Engineer: The target is a DUF1905 domain-containing protein from the Parcubacteria group, possibly just one domain of it. The binder is a nanobody, numbered sequentially along its chain.

Target: MKHFKVTGTIKVFQMEAAWFYIDVPLIKVPKTERRGWGSVPIMATVGKTTWRTSIFPMKKDYYFIPLKKSVRKKEDMFEGDIITISYSVAQ

Starting binder: QVQLVESGGGSVQAGGSLRLSCAASGSTSRISVMGWFRQAPGKEREGVAALWIGSGSTYYADSVKGRFTVSLDNAKNTVYLQMNSLKPEDTALYYCAAATIIDGDISPGSKDMYWGQGTQVTVSA

Modelled complex:
Amino acid sequence: MKHFKVTGTIKVFQMEAAWFYIDVPLIKVPKTERRGWGSVPIMATVGKTTWRTSIFPMKKDYYFIPLKKSVRKKEDMFEGDIITISYSVAQ
Amino acid sequence: QVQLVESGGGSVQAGGSLRLSCAASGSTSRISVMGWFRQAPGKEREGVAALWIGSGSTYYADSVKGRFTVSLDNAKNTVYLQMNSLKPEDTALYYCAAATIIDGDISPGSKDMYWGQGTQVTVSA
């Protein structure tokens, strides 16, 4: 099982129900069969918390991991924080 | 809760065009992405095209790039799929799908998405 790690700044995509994310550079996107609308399912870990999510393509060479509210609350994470997420391809 | 209703399917000869529509209703303010999947008999369901709400970014499967265009009428919460240069291989049941934000996260799996009932597209040689 191949393991990946990304460090970056927590950003917010502003909409009515705002959501939080971290950028993933192309070189850190696992080269595996894409699912759905081009996403990569992952098991992600930050601090002591592990959750299932995906790396999503947003536009050319732009990828991201969304940051679940329960994870942000448990790990005390906010917009502008620099965090490291480790992850592996799920199923 | 979100309801998705597709329309615009039908039969067309190869080389023709069709435009699919998908109207979203209910609690639509939390929709982060809308798009299309398709499933031909005996094949796995595949993602076709999608549009991210807000940013306007789009996704296309390699098999449809340059032929299909996804667009959004945000005022009507309606996503469209313009399908040009249709091939017999495009024959499938086309599903509208939407992913919402749940607990500050996007719902990426089929359990966490809303689906329409599908609209048939048939392309004859």

What is the site like?

Analyst: It is mostly strands and loops, with aromatic target residues F13, W19, W37 and F56 and basic R52, K68 and K69. All structures and outcomes here are computed, not measured. Each mutant changes the binder's best design so far, the template.

Engineer: Take S57D/Y59F/I101F/D105E. On the target, S57 hydrogen-bonds to M58's backbone, Y59 contacts W37 and G38, I101 contacts A17 and W19, and D105 contacts P66 and K68. Is this deleterious?

Analyst: Yes, severely, in the prediction. E105 forms salt bridges with target R35 and R52, but D57 lacks the hydrogen bond and F101 has no stable contact. Those losses may outweigh the new charge pairs.

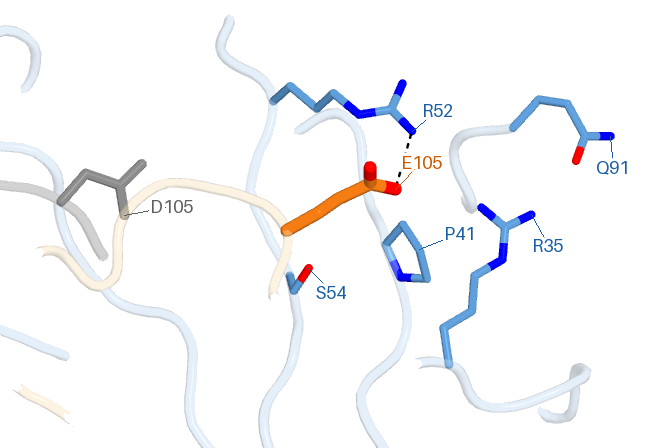
D105E with target R35 and R52; close-ups show old side chains gray, new ones orange and target residues blue. Dashes in these pictures mark polar contacts in a single prediction; the text follows the consensus of the predictions, so the two can differ.

Engineer: Could A97L/A98V/I101S/D105W boost binding? A97 rests against target W37, which A98 grazes.

Analyst: No, predicted binding falls sharply, and no reliable pose emerges. Larger residues may crowd W37, while serine gives up isoleucine's nonpolar surface.

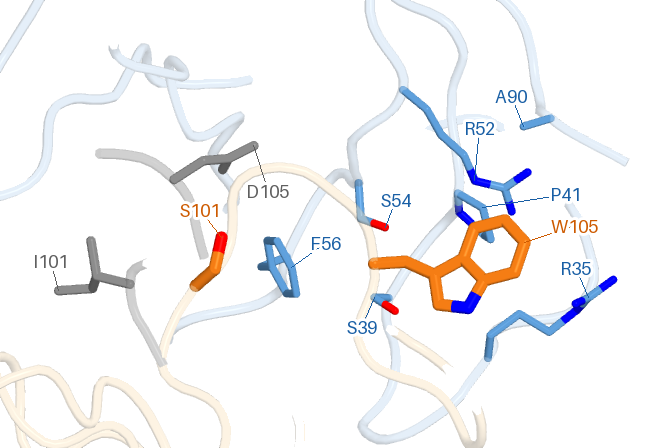
D105W and I101S with target R35, R52 and F56.

Engineer: S32 brushes target W19, while D103 contacts K68 and hydrogen-bonds to K69 and S70. Is S32L/D103E a weaker or stronger partner?

Analyst: Weaker, the prediction suggests. L32 settles against W19 and E103 pairs with K68, but the bonds to K69 and S70 disappear. Glutamate may be too long to preserve them.

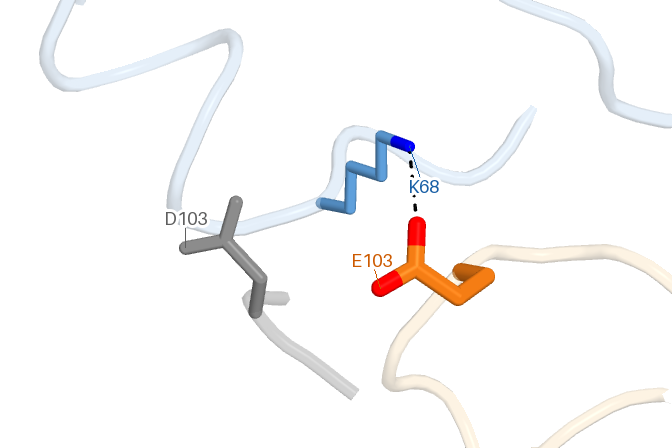
D103E with target K68.

Engineer: S55 lies against target F13, and G104 skims W19 and the stretch around K68. Claim: S55D/G104V beats the template. Agree?

Analyst: Disagree; it is modelled as worse. D55 still meets F13, V104 instead brushes target T53 and F56, and binder S57 loses its hydrogen bond. Valine may restrict a loop that needs glycine's flexibility.

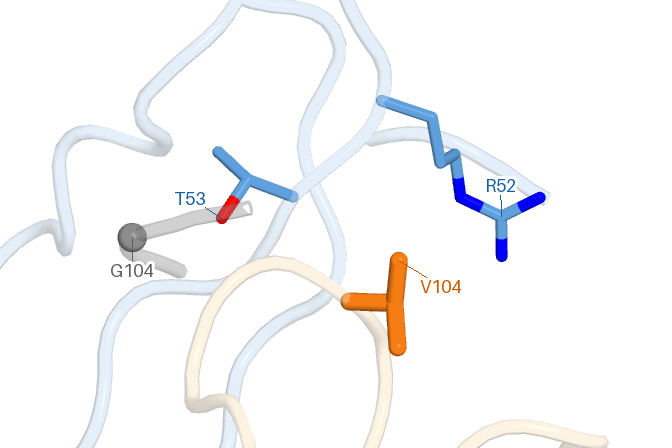
G104V with target R52 and T53.

Engineer: G35 grazes target W37, and I101 sits against A17 and W19. Does G35M/I101Y improve or spoil binding?

Analyst: It is predicted to spoil it badly, leaving no dependable pose. Both changes add bulk near a target tryptophan, so either could obstruct it.

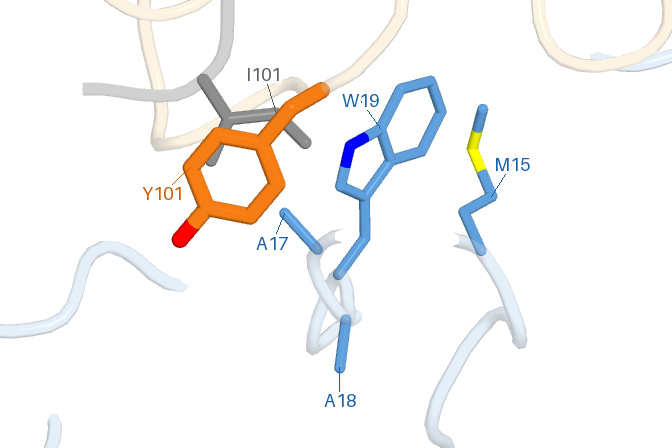
I101Y with target A17 and W19.

Engineer: S29 contacts target E16, I31 brushes M15, G54 brushes F13, and D103 holds K68 through S70. Would S29W/I31V/G54D/D103E be preferred?

Analyst: No, the template is expected to bind better. D54 gains packing against F13 and M15, but E103 again trades its hydrogen bonds for a K68 salt bridge, plausibly a poor exchange.

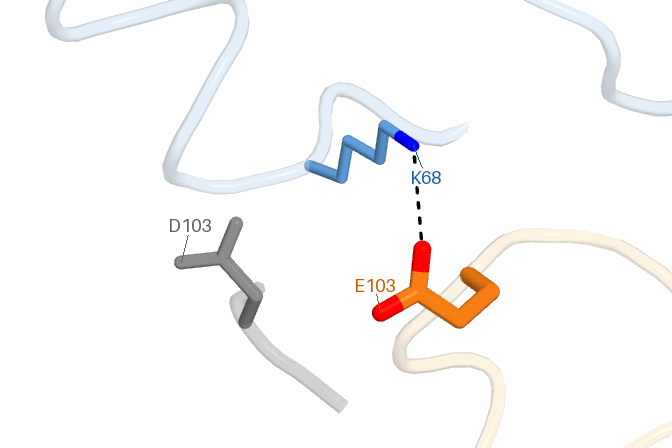
D103E with target K68.

Engineer: Is S29P/Y59G/I101M/D105S deleterious? The old residues contact target E16, W37, W19 and K68, respectively.

Analyst: Yes, the predicted loss is large and the placement uncertain. Glycine removes a ring from beside W37 and serine a charge from beside K68; either could matter.

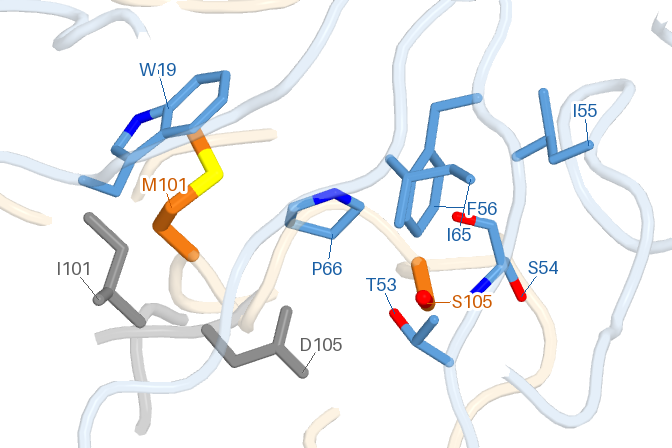
D105S and I101M with target W19, F56 and P66.

Engineer: Could R30S/S32A/G54A/I101V boost binding? R30 and I101 contact target A17, I101 and S32 meet W19, and G54 grazes F13.

Analyst: Yes, predicted binding rises, and this becomes the template. A54 packs against F13 and M15, V101 keeps isoleucine's partners, and S30 and A32 make only glancing contact. Compact nonpolar groups probably suit these surfaces, though no change is isolated.

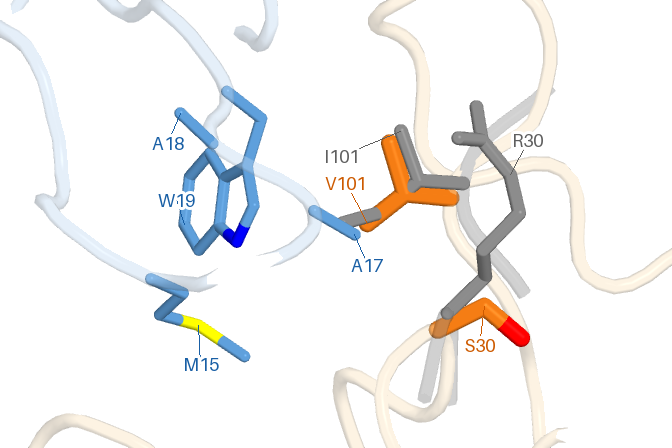
I101V and R30S with target A17 and W19.

Engineer: S55 contacts target F13, and I106 nestles among W19, F56 and F64. Is S55A/I106Y weaker or stronger?

Analyst: Much weaker, by prediction. The binder shifts: Y106 meets W37 and F56, A55 only skims F13, and binder S29 leaves target E16. Tyrosine may not fit isoleucine's space.

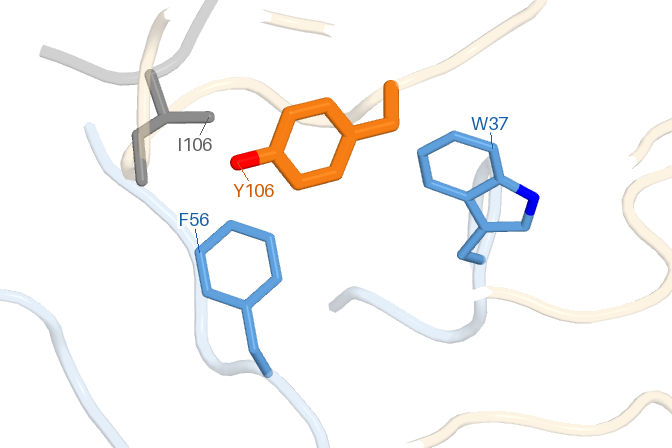
I106Y with target W37 and F56.

Engineer: Y59 lies on target W37 and G38, and G104 skims W19 and K68. Claim: Y59F/G104Y binds better. Agree?

Analyst: Disagree; it is computed to bind worse. F59 keeps its partners, but Y104 only grazes F56, and binder I106 moves from target W19 to W37. That suggests a disturbed CDR3 loop.

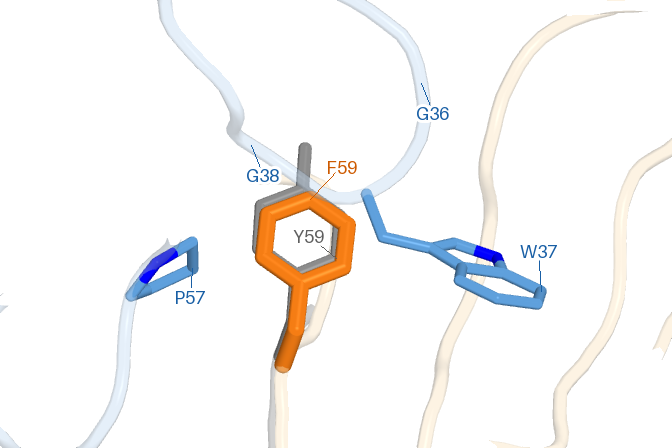
Y59F with target W37 and G38.

Engineer: S29 now hydrogen-bonds to target E16, S30 brushes A17, G35 brushes W37, and S55 contacts F13. Does S29R/S30G/G35D/S55K improve or spoil binding?

Analyst: It spoils predicted binding greatly, and no convincing pose remains. Arginine could complement E16, but new charges beside W37 and F13 may be costly to bury.

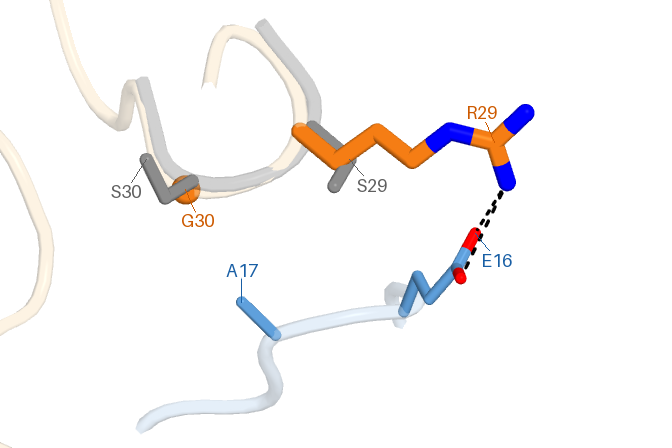
S29R and S30G with target E16 and A17.

Engineer: Would D103A/G104D/D105Y/I106Y be preferred? Both aspartates contact target K68, G104 skims it, and I106 meets W19, F56 and F64.

Analyst: No, the prediction strongly favors the template. The pose moves, with Y105 on target P41 and R52 and Y106 again on W37 and F56. Removing both aspartates may release the loop from K68.

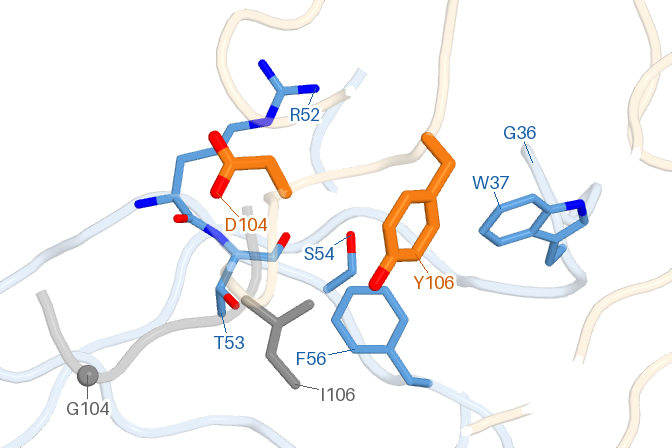
I106Y and G104D with target W37, R52 and F56.

Engineer: Is Y59D/V101D/D103S/D105T deleterious? Y59 contacts target W37, V101 contacts W19, and the aspartates meet K68.

Analyst: Yes, heavily so in the model, with no trustworthy pose. Acidic groups leave a lysine and appear beside tryptophans, probably a mismatch on both sides.

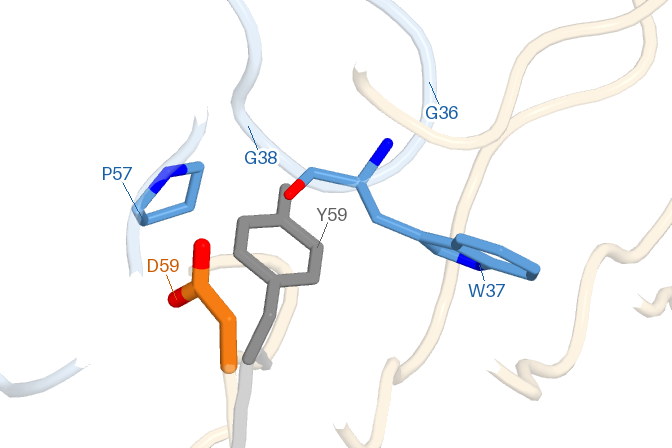
Y59D with target W37 and G38.

Engineer: S30 grazes target A17, and G35 grazes W37. Could S30P/G35F boost binding?

Analyst: No, expected binding drops steeply, and the binder finds no clear placement. Phenylalanine may fill room that W37 needs, though proline could also distort CDR1.

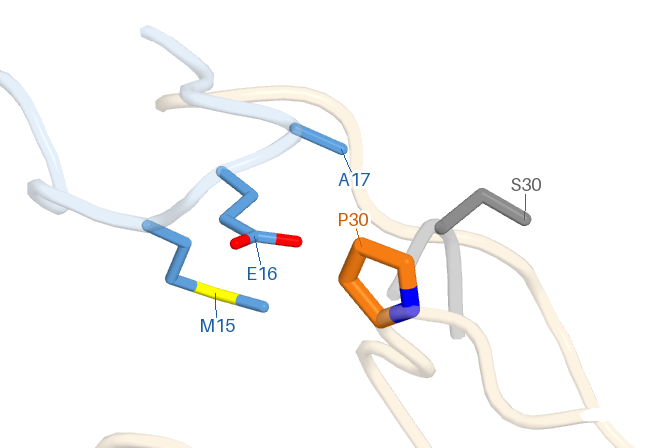
S30P with target E16 and A17.

Engineer: P108 rests on target F56, and G109 has no lasting contact. Is P108A/G109D weaker or stronger?

Analyst: Stronger in the prediction, so it becomes the template. A108 keeps F56, and D109 forms a salt bridge with target R52. Binder D103 and D105 gain hydrogen bonds to target S70 and T53, although A54 loses its M15 packing. The charge pair may anchor the loop, and alanine may let it adjust.

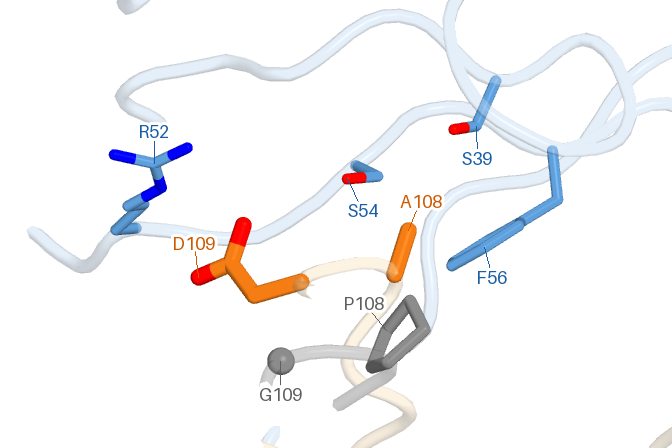
P108A and G109D with target R52 and F56.

Engineer: A50 and Y59 both contact target W37. Claim: A50Q/Y59H binds better. Agree?

Analyst: Disagree; the prediction is about equal, so the template stays. Q50 and H59 hydrogen-bond to the backbones of target W37 and M58, but binder W36 and A49 lose their backbone bonds to W37. Gains and losses seem to cancel.

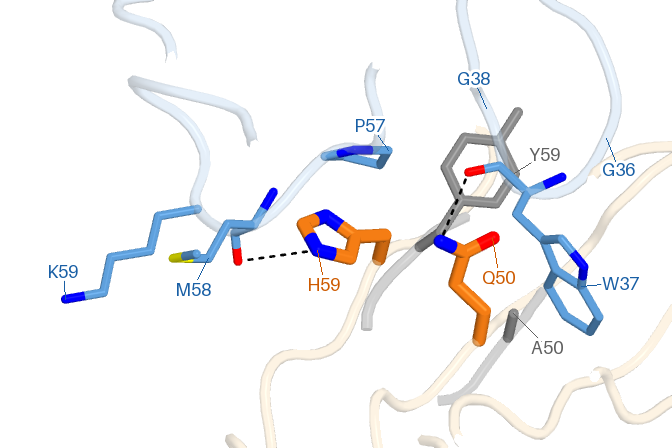
Y59H and A50Q with target W37, P57 and M58.

Engineer: S30 brushes target M15 and A17, G35 brushes W37, D103 holds K68 through S70, and D109 pairs with R52. Does S30A/G35R/D103S/D109G improve or spoil binding?

Analyst: The model has it far worse, without a credible pose. Two likely acidic anchors vanish, and arginine may crowd W37.

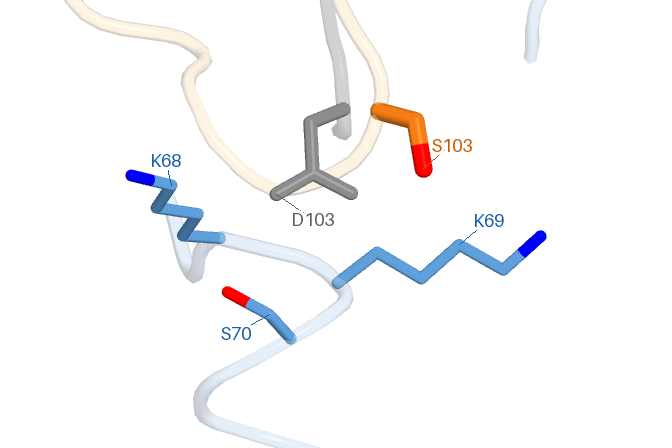
D103S with target K68, K69 and S70.

Engineer: Which design is best overall?

Analyst: The one carrying R30S/S32A/G54A/I101V/P108A/G109D, predicted to bind far better than the start, with a confidently modelled interface.

Final binder: QVQLVESGGGSVQAGGSLRLSCAASGSTSSIAVMGWFRQAPGKEREGVAALWIASGSTYYADSVKGRFTVSLDNAKNTVYLQMNSLKPEDTALYYCAAATVIDGDISADSKDMYWGQGTQVTVSA

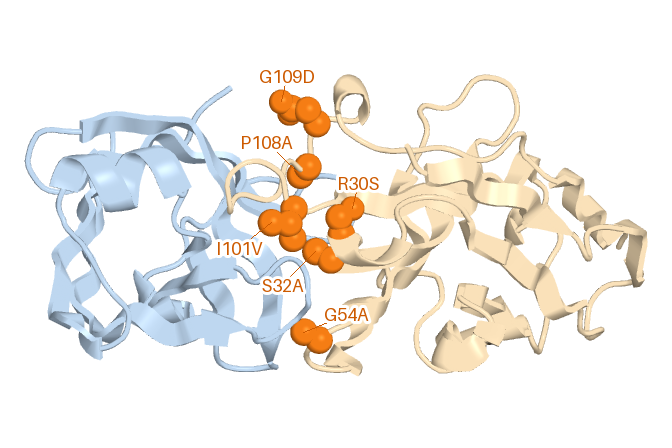
The final complex, with the target pale blue, the binder pale orange and side chains that differ from the start as orange spheres.

Engineer: What does this target want from a binder?

Analyst: The predictions favor room for target W37, surrounded by binder V33, F37, A50, Y59, A97 and M113, with glycine at 35. The target's other aromatics suit binder W52, small residues at 54, 55 and 108, and branched nonpolar V101 and I106. Its polar side suits aspartates at binder 103, 105 and 109, facing K68, S70, T53 and R52, while binder S29 and S57 hydrogen-bond to target E16 and M58.

They disfavor replacing binder G35 or G104, glutamate at 103, tyrosine at 106, and anything tried at 101 beyond isoleucine or valine. Since changes always come in groups, these individual preferences remain inferences.